# Side-chain edits to a minibinder against an alphaproteobacterial globin

The target is a globin domain-containing protein from Alphaproteobacteria, and the sequence used here may represent a single domain of it. The site lies mainly on helices, with a few loop residues, and mixes nonpolar side chains with polar and charged ones.

Target sequence: MSAAIEARVAKSSNRLALARAGSAEISLTPGQKRLIRESFRKLEPALDLVGLLFYLKLFRLDPSFRDRFGSDPKTQGRKFMAAVKLTIISLNHEDGLAPTLKLLGVRHRQLGIKVRDYRTMAKAWMWTLERSLEKSFTRETKDVWTKFLAQVSYILSGSEAALLRSVGGSARV

The starting design is a minibinder of 67 residues with three helices and a C-terminal loop.

Starting sequence: MSKEEKEKELARKAFKAIAKSFRTGDDEALKELREEVKKDPDVPESLKEAIEFLLAWVDFLKGFKPR

Structure prediction before any mutation:
């Protein structure tokens, strides 16, 4: 039963990550941004637990992540949740979000983070949202978060060559 | 100086601080920039938010080992 649900989530995440968003931008309507912010706000009373659930699910999906982190899952979960919160706050001023994500993507690649790692993290996060929001995890909420994560993942993973050219190879800047 | 020139200088400082943090793992320059911009009412809120965003993700990634 749960395996069929997980397979559908995995398939959906893979297709959306490759959906040709085409754009190196965050493209959400104001209503979609509000839905992201409002659903995240419901998690705030329990962010420590939510972060821990994310990490334990991440490790279950891909045990090699255990070897990648030097801190315990509770500490890493807390840091992850703080960073996610600031990402969501940045939706208010999205002119800066995409360039900032492109720079972050360079650091991810230096650390050996691959496209499949973004997919696995997205699966773990979507599972965490579903468990944490329960009845508030509507189809609309799921669809909006899926779109958002696909756009973020594309920017983080898809802009590396362009950024390297502008920083390392061009005197134009 | 002009507001536009001040913003360009802050962007330059931010880029250098980010590059140092990525190159070495040392985020002290970025932390110093955060404190500098907090005191300056002319700095756009979006730049202040971008600095906090980067510091949070850098801190998260410090726990992540290279492959």
């Amino acid at each position: 039963m749960s395996a069929a649900i997980e397979a559908r989530v995995a398939k959906s995440s893979n297709r959306l990550a490759l959906a040709r968003a085409g754009s190196a931008e965050i493209s959400l309507t104001p209503g979609q941004k509000r839905l992201i912010r409002e659903s995240f706000r419901k998690l705030e009373p329990a962010l420590d637990l939510v972060g821990l659930l994310f990490y334990l699910k991440l490790f279950r999906l891909d045990p090699s992540f255990r070897d990648r982190f030097g801190s315990d899952p509770k500490t890493q979960g807390r840091k992850f949740m703080a960073a996610v919160k600031l990402t969501i706050i940045s939706l208010n001023h999205e002119d800066g979000l995409a360039p900032t994500l492109k720079l972050l993507g360079v650091r991810h690649r230096q650390l050996g983070i691959k496209v499949r790692d973004y997919r696995t993290m997205a699966k773990a996060w979507m599972w965490t949202l579903e468990r944490s929001l329960e009845k508030s995890f509507t189809r609309e909420t799921k669809d909006v978060w899926t779109k958002f994560l696909a756009q973020v993942s594309y920017i983080l993973s898809g802009s590396e060559a362009a950024l390297l050219r502008s920083v390392g190879g061009s005197a134009r800047v | 100086m002009s507001k536009e020139e001040k913003e360009k200088e802050l962007a330059r400082k931010a880029f250098k601080a980010i590059a140092k943090s990525f190159r070495t793992g040392d985020d002290e320059a970025l932390k110093e920039l955060r404190e500098e911009v907090k005191k300056d009412p002319d700095v756009p809120e979006s730049l202040k938010e971008a600095i906090e965003f980067l510091l949070a993700w850098v801190d998260f990634l410090k726990g992540f080992k290279p492959r």

All structures and outcomes described here are computed predictions of the binding interface, and none has been measured. Each variant carries one edit to the reference, meaning the best design up to that point. The first reference is the starting design, which cannot be placed on the target with confidence.

## The binder's third helix

The first edit is Leu61→Gln, in the binder's third helix. Because the reference has no dependable position on the target, no contacts can be assigned to the leucine. With this edit, the predicted association of the binder with the target seems to deteriorate. The variant is also unplaced, so contacts cannot explain the result, although exchanging a hydrocarbon side chain for an amide may remove useful nonpolar surface. Leu61 stays.

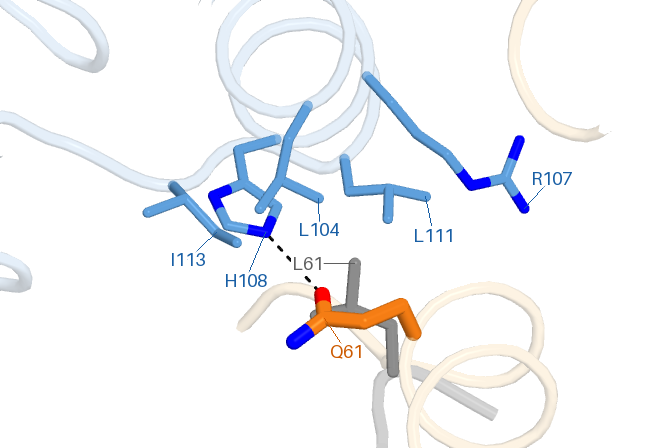
Leu61→Gln with target Leu104, Arg107, His108, Leu111 and Ile113; in the close-ups, the old side chain is gray, the new one orange and the target's residues blue. Throughout, dashed lines are the polar contacts of just the one model drawn; the discussion ignores those that don't recur across predictions.

Glu49→Thr replaces an acidic residue earlier in the same helix, again one without known partners, with a short, neutral side chain. The predicted grip of this variant on the target neither tightens nor loosens appreciably. Its placement remains uncertain, and removing the charge is evidently not enough to help in this background. The reference is unchanged.

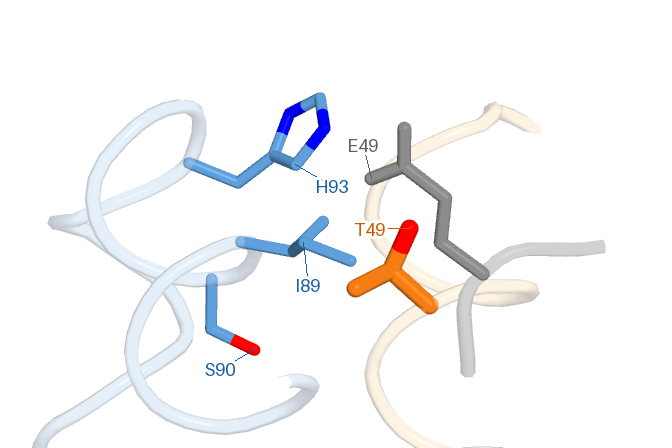
Glu49→Thr, shown with target Ile89, Ser90 and His93.

Ala56→Met lengthens a very small side chain whose surroundings in the complex are likewise undetermined. Predicted affinity after this edit stands below that of the reference. No reliable binding mode emerges to show why. Methionine may need more room than the position offers, and the edit is dropped.

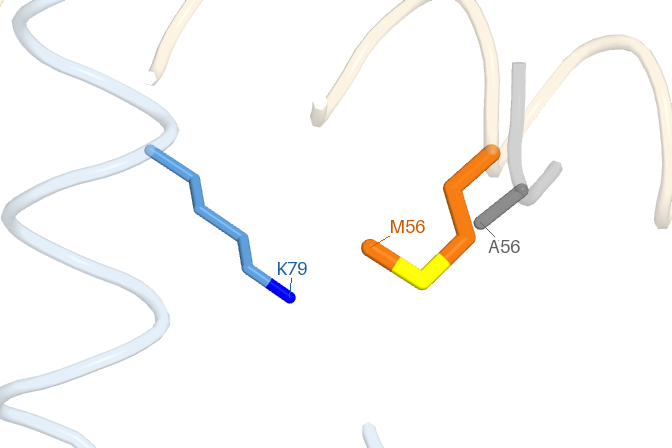
Ala56→Met near target Lys79, with the old binder superimposed on the new pose.

Ala56→Arg puts a long, positively charged side chain in place of the same alanine. The model estimates that this diminishes binding, and the complex again remains unresolved. Two chemically different replacements thus fare alike, which suggests that their shared bulk is the difficulty. Ala56 is retained.

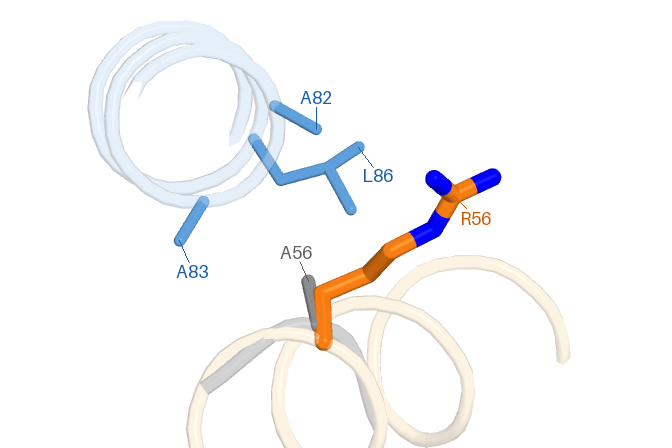
Ala56→Arg, shown with target Ala82, Ala83 and Leu86.

Leu54→Val shortens another third-helix residue with no assignable contacts, while keeping it nonpolar. With valine swapped in, the design ends up a stronger binder in the prediction, and it can now be placed on the target with confidence. Val54 itself only grazes target Thr100, too little to account for the gain. The smaller side chain may instead alter how the binder's helices settle together and present their neighbouring residues. This variant becomes the reference.

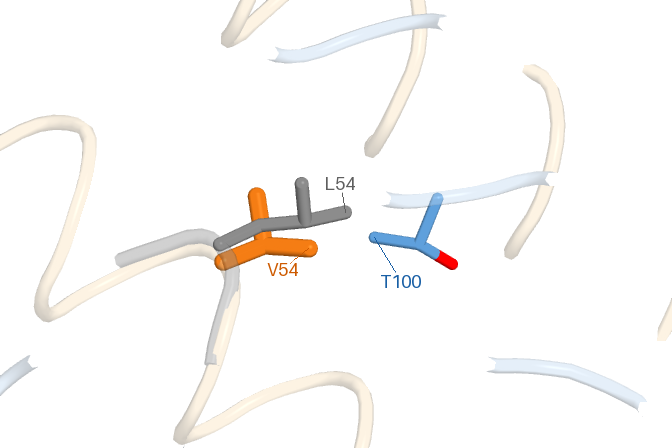
Leu54→Val beside target Thr100.

## Aromatic positions in the first helix and the loop

Phe22, in the binder's first helix, rests against target Leu103, Leu104 and Arg107. What is modelled here is Phe22→His, and it appears to impair binding. The variant no longer has a trustworthy position on the target. Histidine keeps a flat ring but is smaller and more polar, so it probably covers the two leucines less well. The phenylalanine stays.

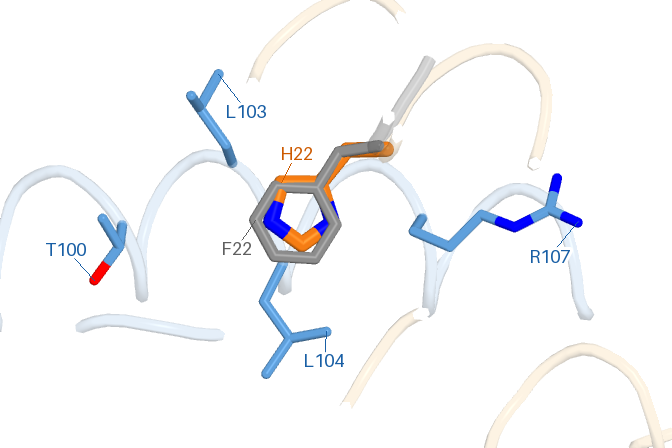
Phe22→His, shown with target Thr100, Leu103, Leu104 and Arg107.

Phe64→Gln alters a residue of the binder's C-terminal loop that lies among target Phe65, Arg68, Phe69, Leu111 and Ile113. With this edit, the predicted association seems to deteriorate sharply, and the binding mode becomes uncertain. That largely nonpolar cluster suits a broad ring, and a flexible amide probably cannot supply the same packing. The edit is discarded.

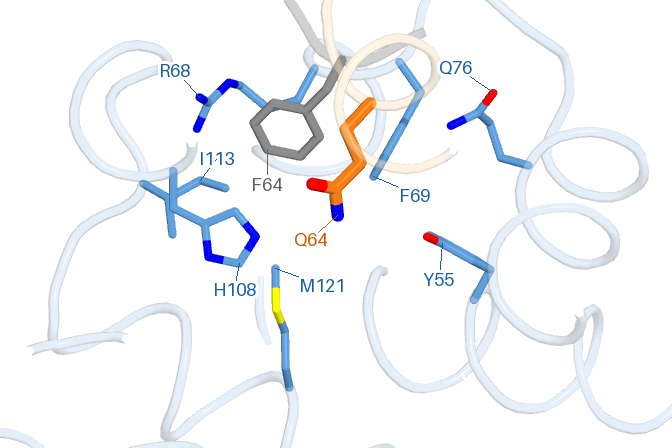
Phe64→Gln, with the variant overlaid on the earlier design's pose and target Tyr55, Arg68, Phe69, Gln76, His108, Ile113 and Met121 drawn.

Phe15→Tyr adds a hydroxyl to a first-helix ring that leans on target Leu103. The predicted grip of this variant on the target tightens. Tyr15 makes only marginal contact with Leu103, but at the other end of the chain, binder Arg67 is no longer close to the like charge of target Arg116. Relief of that repulsion may contribute, perhaps through a small shift in the whole binder, as the tyrosine's own contacts do not explain the gain. Tyr15 is carried forward with Val54.

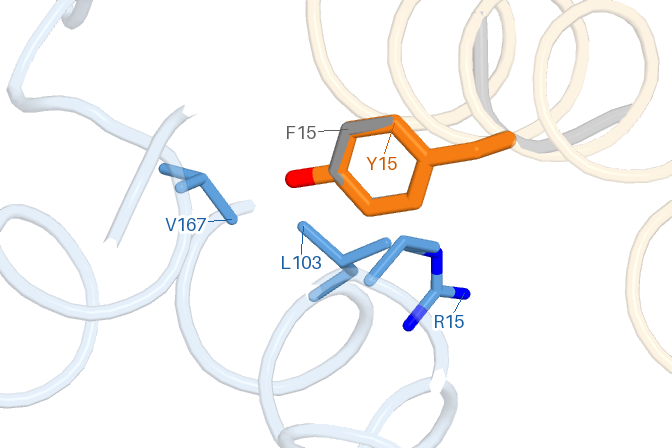
Phe15→Tyr with target Arg15, Leu103 and Val167, the old binder being superimposed on the new pose.

## The loop facing target Arg68 and Leu111

Phe64→Tyr makes the same chemical change in the loop, where the phenylalanine contacts target Phe65, Arg68, Phe69, Leu111 and Ile113. Predicted affinity after the edit stands above that of the reference. Tyr64 keeps all these partners except Phe65 and adds a hydrogen bond to Arg68. Nearby, binder Lys65 stops packing against Arg68, and binder Pro66 eases away from Leu111. The likely advantage is that tyrosine preserves a ring of the same size in the nonpolar cluster while also engaging a polar neighbour. This variant is the new reference.

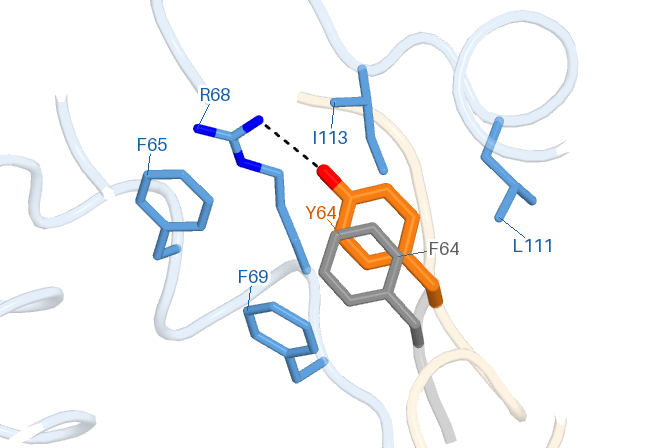
Phe64→Tyr among target Phe65, Arg68, Phe69, Leu111 and Ile113.

Tyr64→Trp enlarges the ring that now bonds to Arg68 and sits against Phe69, Leu111 and Ile113. The model estimates that this diminishes binding. Trp64 reaches target Phe65 again, and the contacts of binder Lys65 with Arg68 and of Pro66 with Leu111 return. However, the hydrogen bond is lost, and binder Phe53 parts from target Leu101. The extra packing apparently fails to compensate, perhaps because the larger ring shifts the third helix. Tyr64 is kept.

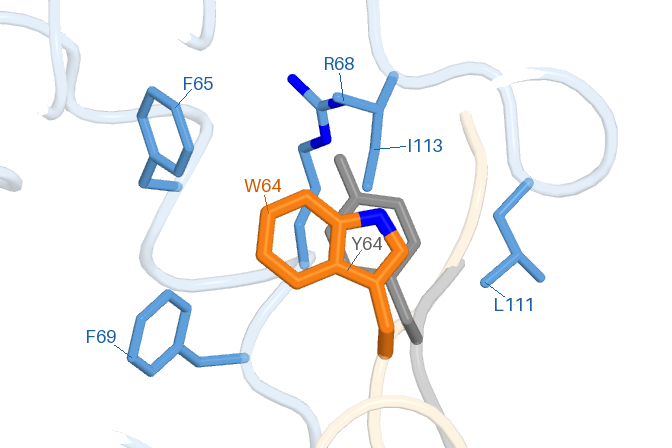
Tyr64→Trp among target Phe65, Arg68, Phe69, Leu111 and Ile113.

Tyr64→Lys exchanges the same tyrosine, with its hydrogen bond and nonpolar contacts, for a flexible, positively charged chain. With lysine swapped in, the design is predicted to be a much weaker binder, and its placement becomes unreliable. The edit removes the ring and would bring a like charge near target Arg68. Taken together, the variants at position 64 suggest that an aromatic ring is the main requirement, with size and hydrogen bonding deciding among rings. The reference stands.

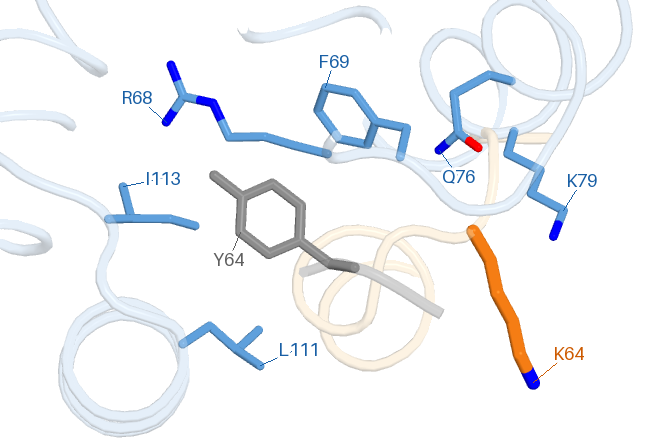
Tyr64→Lys, with the variant overlaid on the earlier design's pose and target Arg68, Phe69, Gln76, Lys79, Leu111 and Ile113 drawn.

Pro66, further along the binder's loop, only brushes target Leu111. The edit modelled in this case is Pro66→Arg, and it appears to impair binding. Arg66 makes fuller contact with Leu111, and binder Lys65 regains its packing against Arg68, but the backbone hydrogen bond between binder Phe60 and target Gln76 disappears. Proline restricts the backbone and may help to hold this segment in shape. An added positive charge may also be unwelcome near the target's arginines. Pro66 remains.

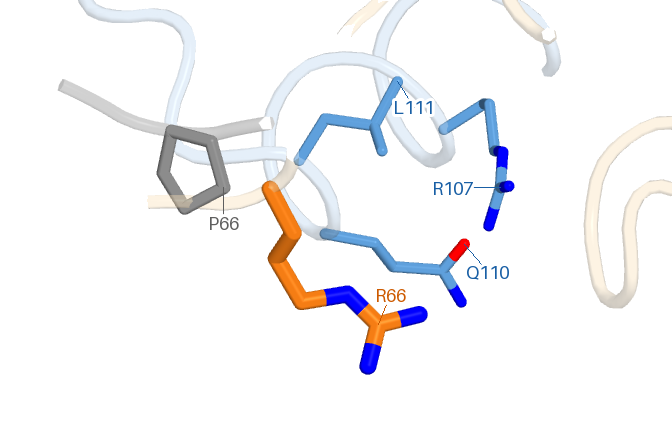
Pro66→Arg with target Arg107, Gln110 and Leu111, the old binder being superimposed on the new pose.

## The helical face from target Ala83 to Arg107

Ala56→Arg is now made in a reference whose position is well defined, with the alanine seated against target Ala83. With this edit, the predicted association seems to deteriorate greatly, and no dependable binding mode survives. Two facing alanines let helices approach closely, and an arginine would probably force them apart. This reading also fits the earlier losses with methionine and arginine. The alanine is kept.

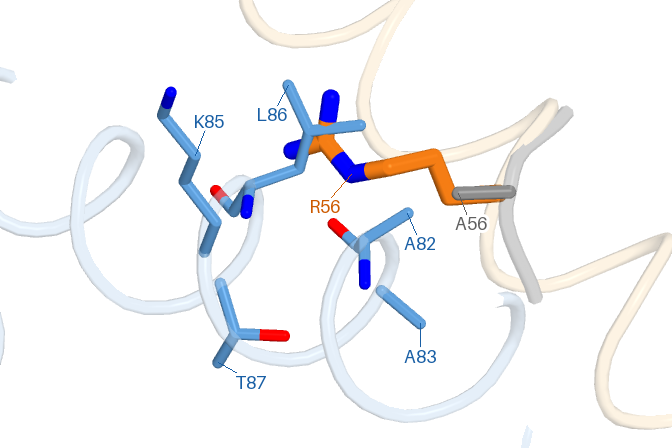
Ala56→Arg, with the variant overlaid on the earlier design's pose and target Ala82, Ala83, Lys85, Leu86 and Thr87 drawn.

Phe22→Met revisits the first-helix ring, which in the current reference contacts target Leu103, Leu104 and Arg107 and forms a backbone hydrogen bond with the last of these. The predicted grip of this variant loosens. Met22 still reaches both leucines, but both interactions with Arg107 are gone, as is the contact between binder Phe53 and target Leu101. Since histidine also fares worse here, the position seems to need both the nonpolar character and the broad, flat shape of phenylalanine. The edit is not adopted.

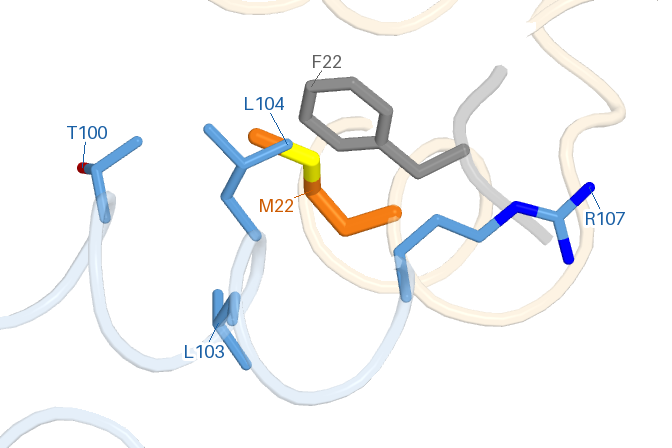
Phe22→Met, shown with target Thr100, Leu103, Leu104 and Arg107.

Glu49→Ile changes a third-helix residue that now lies against target Ile89 and forms a hydrogen bond with His93. Predicted affinity after this edit stands above that of the reference. Ile49 gives up the hydrogen bond but packs against Ile89, Ser90 and His93 together. A branched hydrocarbon probably covers this patch better and avoids the cost of partly burying a charge. The smaller, more polar threonine brought no such gain, although it was tested in a binder with no settled position. Ile49 joins the reference.

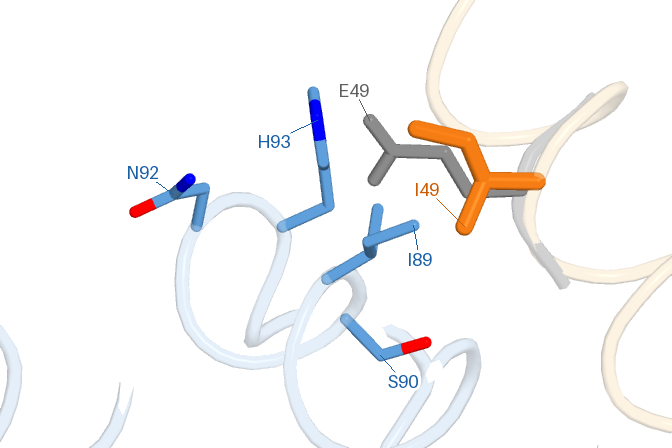
Glu49→Ile, shown with target Ile89, Ser90, Asn92 and His93.

## The loop backbone at target Arg68

Lys65→Ala truncates a binder loop residue whose contact with the target is a hydrogen bond from its backbone to that of Arg68. The model estimates that the edit diminishes binding. That bond survives, and binder Pro66 gains contact with Leu111. Elsewhere, however, binder Asp59 loses its backbone hydrogen bond to target Lys79, and binder Arg67 loses its salt bridge to target Asp62. The lysine may therefore act indirectly, by influencing how the loop and the end of the helix sit. Lys65 is retained.

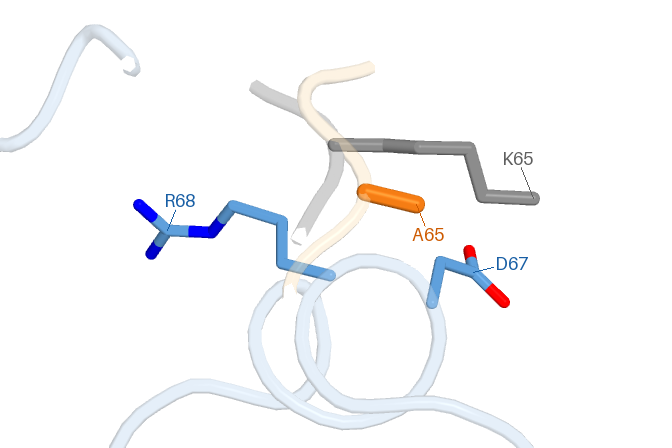
Lys65→Ala beside target Asp67 and Arg68.

## The assembled interface

The best design overall combines Leu54→Val, Phe15→Tyr, Phe64→Tyr and Glu49→Ile. It is predicted to bind far better than the starting design, and its interface is modelled with confidence.

Final sequence: MSKEEKEKELARKAYKAIAKSFRTGDDEALKELREEVKKDPDVPESLKIAIEFVLAWVDFLKGYKPR

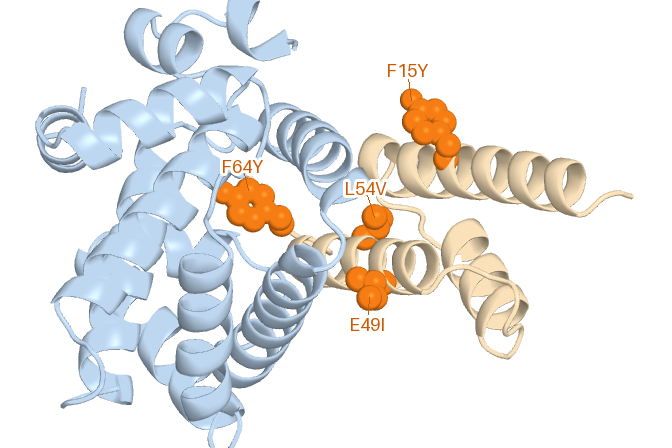
The whole final complex, with the target in pale blue, the binder in pale orange and the side chains that differ from the start as orange spheres.

## What the target asks of a binder

The predictions favor a largely nonpolar third helix laid along the target's helices. Binder Phe53 covers target Leu86, Thr87, Leu97, Thr100 and Leu101. Trp57 lies against target Phe80, Ala83 and Leu104 and forms a hydrogen bond with Thr87, while Phe60 contacts target Tyr55, Phe69, Lys79 and Phe80. Binder Asp59 adds a salt bridge to Lys79. These four positions were never edited, so their importance is inferred from the structure alone.

Among the tested positions, the predictions favor a branched nonpolar side chain at 49 against target Ile89, Ser90 and His93, alanine at 56 opposite Ala83, and leucine at 61 beside His108 and Leu111. Phenylalanine suits position 22, over target Leu103, Leu104 and Arg107. Tyrosine suits position 64, where it both packs against Phe69, Leu111 and Ile113 and bonds to Arg68. Val54, Tyr15, Lys65 and Pro66 are also preferred, probably for indirect reasons, since their side chains make little contact with the target.

The changes to avoid are added bulk at 56, a polar residue at 61, a polar or flexible substitute for the ring at 22 and, especially, loss of the ring at 64. Extra local contact deserves caution too: Trp64 and Arg66 each gain packing, yet each loses an interaction elsewhere and is predicted to bind more weakly.